Mutating a minibinder against ribosomal protein uL14

The target is large ribosomal subunit protein uL14: MIQMQSVLEVADNSGAKRVMCIKVLGGSKRRYARIGDLIKVTVKQALPRSSDDRRGAARGREEVRKGNVYNAVVVRSRSGIRRPDGTLVKFDRNAAVLLSNKKEPLGTRIFGPVPHELRAKDFTKIISLAPEVI

The starting binder has this sequence: GFKFDFDSDLDDDIIENFLITMLEMIEEYEEDVANGDADEEDREYLRFLRRNYRQYMREYERRMRRKRRQ

All structures and binding outcomes here are computational predictions, and none has been measured.

From what the model says, the first binder mutation, F2Y, likely enhances binding. Phe2 sits in a loop at the binder's N-terminus and rests against target Arg31 and Tyr32. Tyrosine keeps both contacts, and binder Met25 gains one with target Lys23. The added hydroxyl may suit the polar surroundings of an arginine while the ring continues to pack. F2Y becomes part of the parent sequence, the best design so far, from which each new mutant is made.

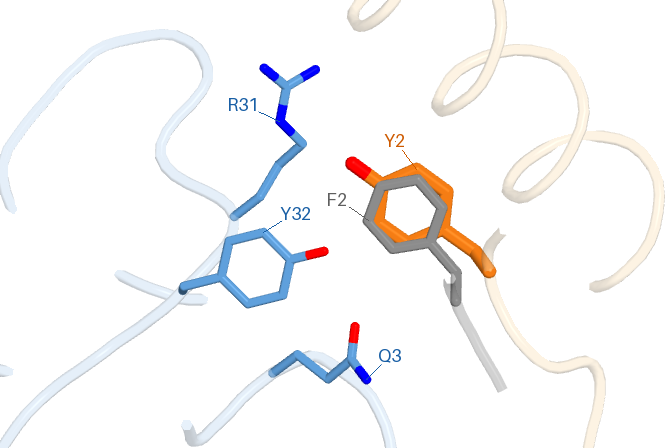
F2Y beside target Gln3, Arg31 and Tyr32, with the old side chain in gray, the new one in orange and target residues in blue. Only one of the repeated predictions is pictured each time, with dashes for its possible hydrogen bonds; the text counts only contacts that most of the models share.

If N17S is applied to the binder, binding is predicted to go down. Asn17, in helix 1, hydrogen-bonds to target Thr42 and the backbone of target Gly67, and lies against target Val69. The model cannot place the serine mutant reliably, so its contacts are unknown. Serine is probably too short to span the partners that the asparagine amide links. The parent sequence keeps Asn17.

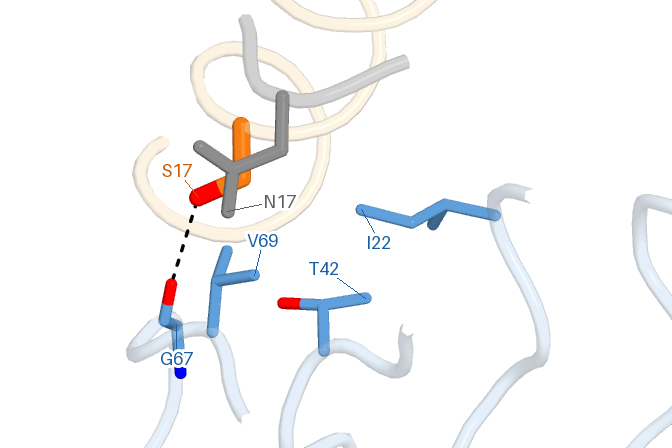
N17S with target Ile22, Thr42, Gly67 and Val69.

Against the parent sequence, F18M likely ties on predicted binding. Phe18 projects from helix 1 onto a largely nonpolar patch formed by target Met4, Gln5, Met20 and Ile22. Methionine reaches the same residues, and binder Tyr56 picks up packing against target Gln5. A flexible hydrophobic chain seems able to stand in for the ring, but it offers no clear advantage and is not adopted.

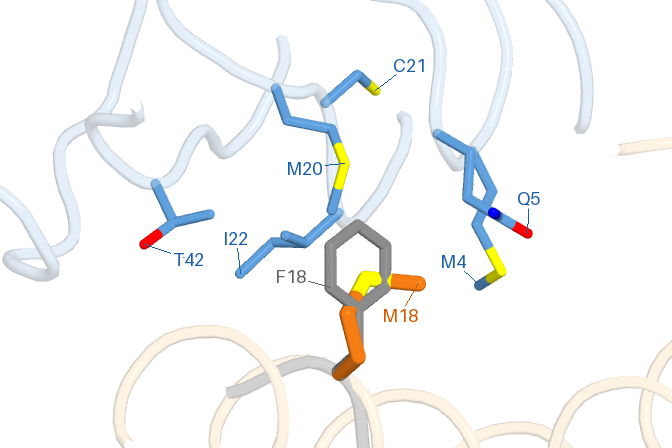
F18M with target Met4, Gln5, Met20, Cys21, Ile22 and Thr42.

The model suggests that Y45K greatly diminishes binding. Tyr45, in helix 2, lies against target Arg31, and the mutant has no dependable bound structure. An aromatic ring is a good partner for the flat, positively charged end of an arginine. Lysine removes that surface and brings a like charge, which plausibly accounts for the large drop. Tyr45 stays.

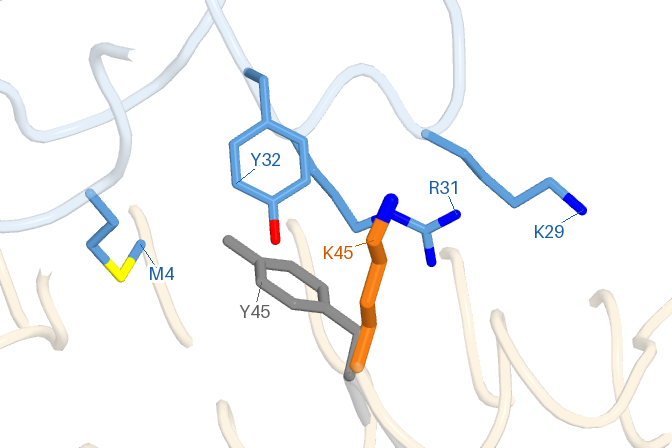
Y45K laid onto the earlier design's pose, with target Met4, Lys29, Arg31 and Tyr32.

With E41Y in the binder, binding is expected to fall. Glu41, also in helix 2, touches target Arg31 and forms a salt bridge with it. The tyrosine mutant's placement is too uncertain for its contacts to be read. Although a ring can pack against arginine, it cannot replace a negative charge, and charge appears to be what matters at this position. The mutation is dropped.

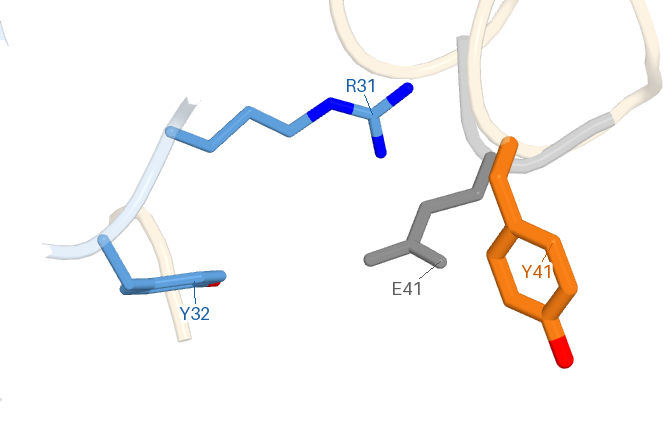
E41Y with target Arg31 and Tyr32.

Compared with the parent sequence, D5K likely wins on modelled binding. This binder loop residue hydrogen-bonds to target Gln5 through its backbone, so lysine makes the same bond that aspartate does. The contacts do not explain the gain, even though the side chain's charge is reversed. D5K is carried forward alongside F2Y.

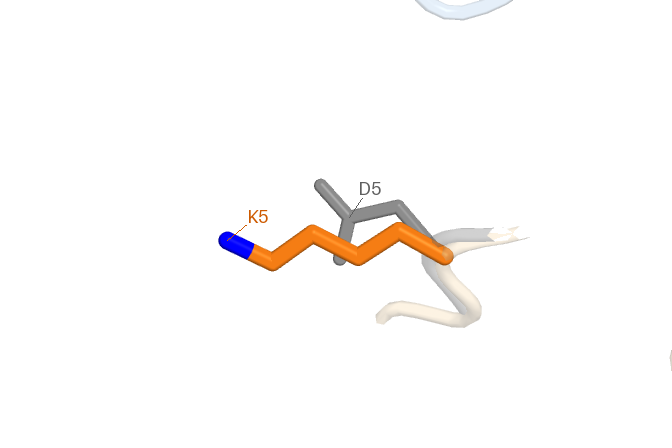
D5K, with no target residue close enough to be drawn.

According to the model, T21A likely weakens binding. Thr21 in helix 1 leans on target Lys23, whereas the smaller alanine touches target Ile22. Binder Glu24 and Glu28 gain salt bridges to target Lys23, and binder Ile14 meets target Lys66, but binder Phe18 loses contact with target Cys21. With Phe18 as its neighbor, alanine may leave a poorer local fit that the new contacts do not offset. The parent sequence is unchanged.

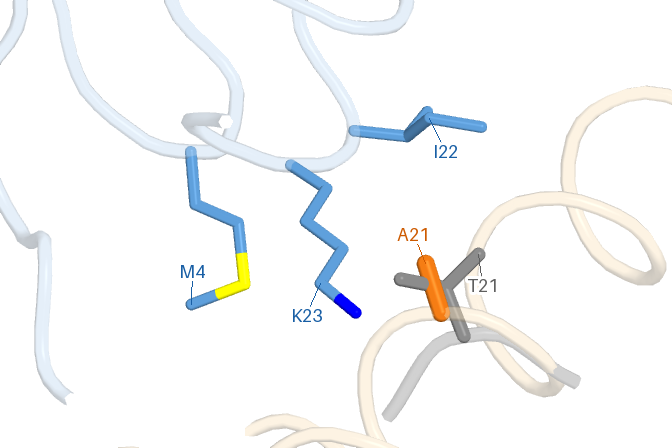
T21A with target Met4, Ile22 and Lys23.

If F18Y is introduced, predicted binding goes down sharply. Tyr18 still covers target Met4, Gln5, Met20 and Ile22 and adds a hydrogen bond to Gln5, though it no longer reaches target Cys21. Elsewhere, binder Phe48 comes against target Met4, while hydrogen bonds disappear between binder Tyr2 and target Arg31 and between binder Asn17 and target Thr42. Among these neighbors, making room for the hydroxyl may disturb the wider interface. The mutant is set aside.

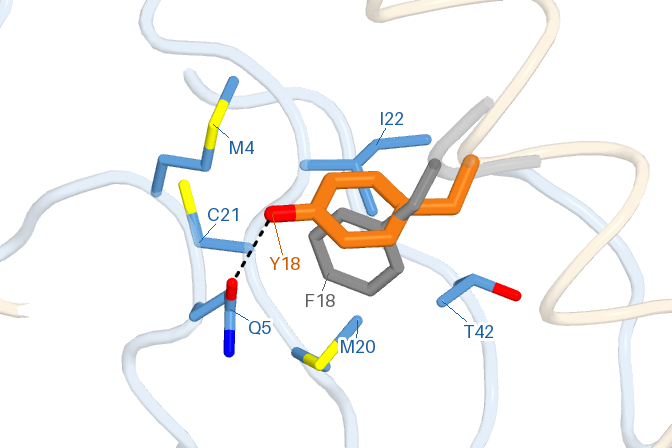
F18Y with target Met4, Gln5, Met20, Cys21, Ile22 and Thr42.

Against the parent sequence, F18Y/T21A/F48A likely wins on predicted binding by a wide margin. Tyr18 again trades the contact with target Cys21 for a hydrogen bond to target Gln5, and position 21 again shifts from target Lys23 to Ile22. Position 48, in helix 2, makes no consistent target contact as either phenylalanine or alanine. Binder Phe4 now meets target Gln5, binder Met25 meets target Lys29, and binder Glu24 forms a salt bridge with target Lys23. In exchange, the binder gives up Tyr2's packing against target Arg31, Asp7's salt bridge to target Lys44 and Asp37's backbone hydrogen bond to target Lys29.

F18Y and T21A are each unfavorable alone, so the effects of these mutations may depend on one another. Perhaps the smaller side chains at 21 and 48 let the helices settle around the tyrosine, but this mutant cannot assign credit to any single change. All three enter the parent sequence.

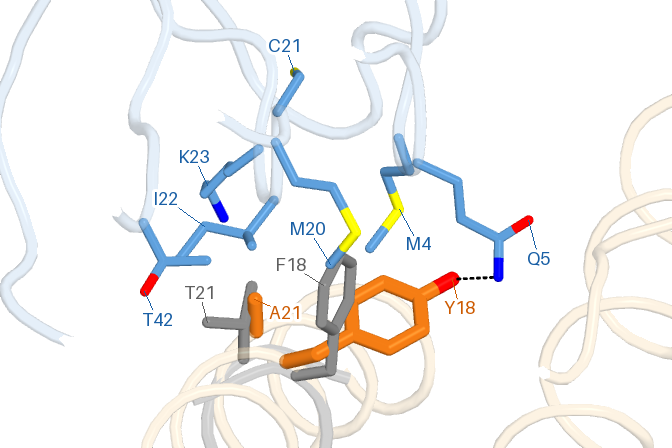
F18Y and T21A from the triple mutant, with target Met4, Gln5, Met20, Cys21, Ile22, Lys23 and Thr42.

From what the model says, the reversion Y18F likely diminishes binding. Phenylalanine covers the same patch but cannot hydrogen-bond to target Gln5. Binder Asp7 regains its salt bridge to target Lys44, and binder Phe4 touches target Met4. However, binder Met25 moves from target Lys29 to Lys23, and binder Glu28 and Tyr29 lose their hydrogen bonds to the Lys29 backbone. This comparison isolates the hydroxyl: it is favored when the binder has Ala21 and Ala48, although costly with Thr21 and Phe48. Tyr18 is retained.

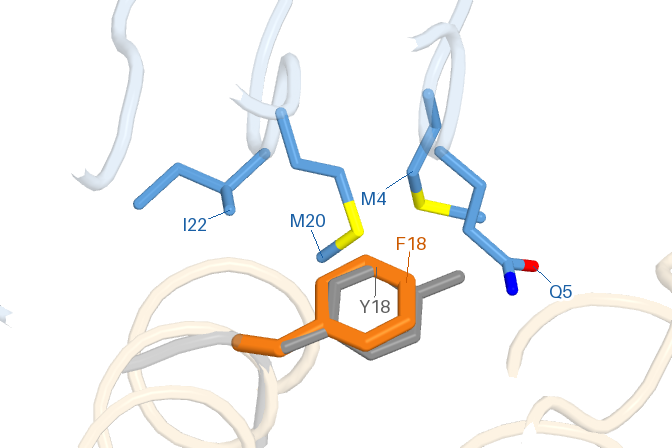
Y18F with target Met4, Gln5, Met20 and Ile22.

If the binder takes N52L, binding is expected to drop steeply. Asn52 in helix 2 hydrogen-bonds to target Gln5, while leucine, similar in size but nonpolar, only grazes target Met4 and Gln5. Binder Tyr18 also stops packing against Gln5, and binder Asn17 loses its bond to target Thr42. Altered packing by binder Phe4, Ile14 and Met25 does not compensate. The amide probably helps hold the binder in position around target Gln5, and Asn52 remains.

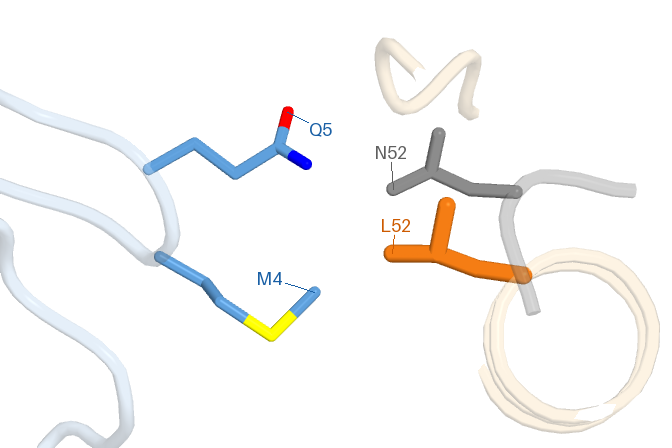
N52L with target Met4 and Gln5.

Set against the parent sequence, D32E likely ties on computed binding. Either acid at this helix 1 position lies against target Lys29 and forms a salt bridge with it, although the mutant loses the bridge between binder Glu24 and target Lys23. The flexible lysine can presumably accommodate either length. The parent sequence keeps Asp32.

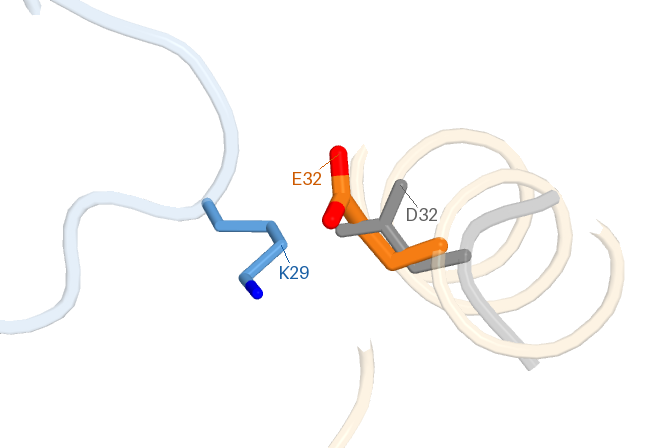
D32E with target Lys29.

The model indicates that A21V likely reduces binding. Valine keeps alanine's contact with target Ile22 and adds target Lys23, and binder Tyr2, Phe4 and Ile14 find new packing. Yet target Thr42 loses both its contact with binder Ile14 and its hydrogen bond to binder Asn17, and the salt bridge from binder Glu24 to target Lys23 breaks. With Tyr18 in place, a branched side chain may nudge helix 1 out of its preferred position. Ala21 is kept.

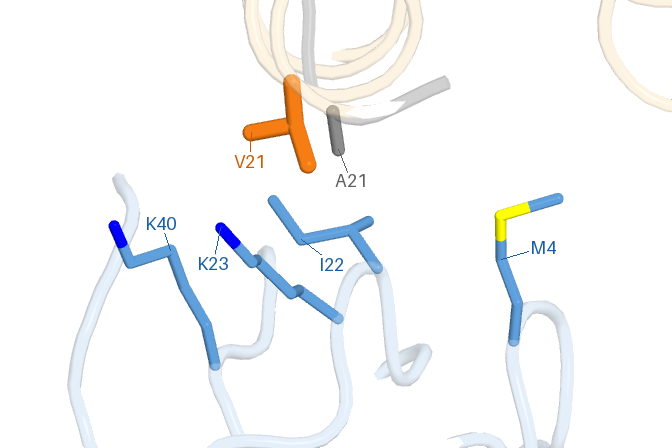
A21V with target Met4, Ile22, Lys23 and Lys40.

If E41D is applied, predicted binding goes up. Aspartate preserves the salt bridge to target Arg31 without glutamate's packing contact, and binder Met25 now rests against that arginine. The bridge from binder Glu24 to target Lys23 is lost. Taken with E41Y, this suggests that position 41 contributes mainly through its charge, and that the shorter acid allows a better arrangement around target Arg31. E41D joins the parent sequence.

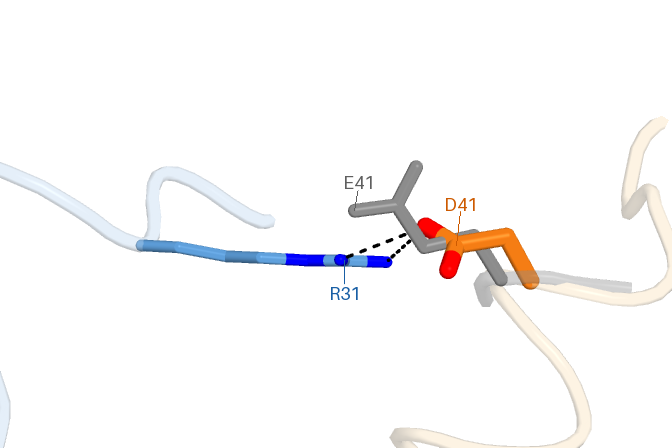
E41D with target Arg31.

Against that updated parent sequence, D13Q likely wins on predicted binding. Asp13 in helix 1 hardly reaches target Gly67, whereas glutamine settles against it. Glycine leaves the target's backbone exposed, and a longer, neutral side chain may cover it more comfortably than a short, charged one. D13Q is carried forward.

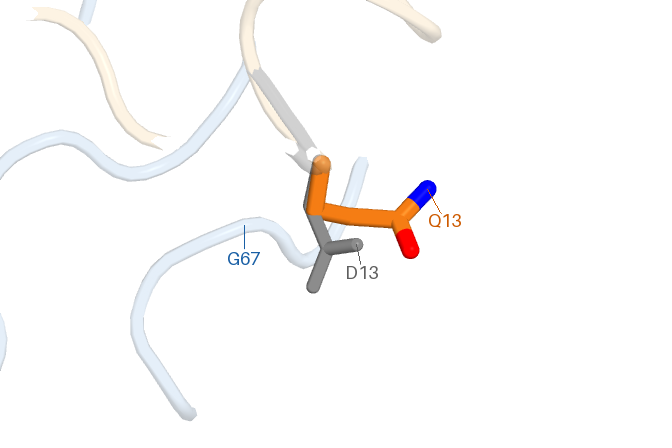
D13Q with target Gly67.

By the model's account, N17Q likely diminishes binding. Glutamine keeps the contact with target Val69 but loses asparagine's hydrogen bonds to target Thr42 and the Gly67 backbone. The amide is the same, so the extra methylene probably carries it out of alignment. Since the shorter serine is also disfavored, this site appears to need a specific reach. Asn17 stays.

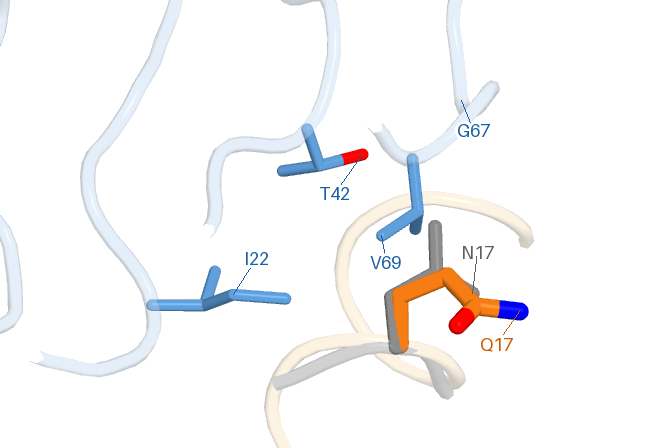
N17Q with target Ile22, Thr42, Gly67 and Val69.

The best design overall is F2Y/D5K/D13Q/F18Y/T21A/E41D/F48A. It is predicted to bind far better than the starting binder, and its interface is modelled with confidence.

Its sequence is: GYKFKFDSDLDDQIIENYLIAMLEMIEEYEEDVANGDADEDDREYLRALRRNYRQYMREYERRMRRKRRQ

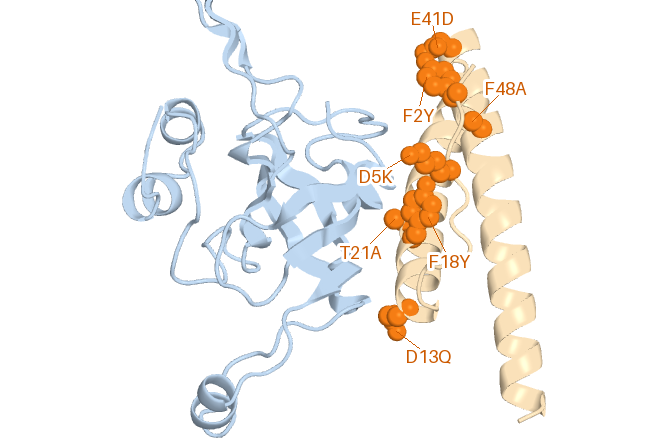
The whole final complex, with the target in pale blue, the binder in pale orange and the side chains that differ from the start as orange spheres.

The predictions favor a binder that covers the target's Met4, Met20 and Ile22 patch with hydrophobic side chains while offering hydrogen bonds to target Gln5 beside it. Binder Tyr18, Ala21 and Met22 supply the packing, and Tyr18, Asn52 and the backbone of Lys5 supply the bonds. Tyr18, Ala21 and Ala48 are best treated as a set, because neither of the first two is favored when introduced alone. Nearby, binder position 17 calls for asparagine to link target Thr42 and Gly67, and glutamine is preferred to aspartate at binder position 13.

At the target's basic loop, Lys29 and Arg31, the predictions favor acids and aromatic rings. On the binder, that means either acid at 32, the shorter aspartate at 41 and tyrosines at 2 and 45, supported by Tyr29 and Asp42, which are not varied here. The binder changes to avoid are a positive charge in place of the ring at 45, an aromatic in place of the acid at 41, a nonpolar replacement for Asn52, a shorter or longer side chain at 17, and added bulk at 21 once Tyr18 is present.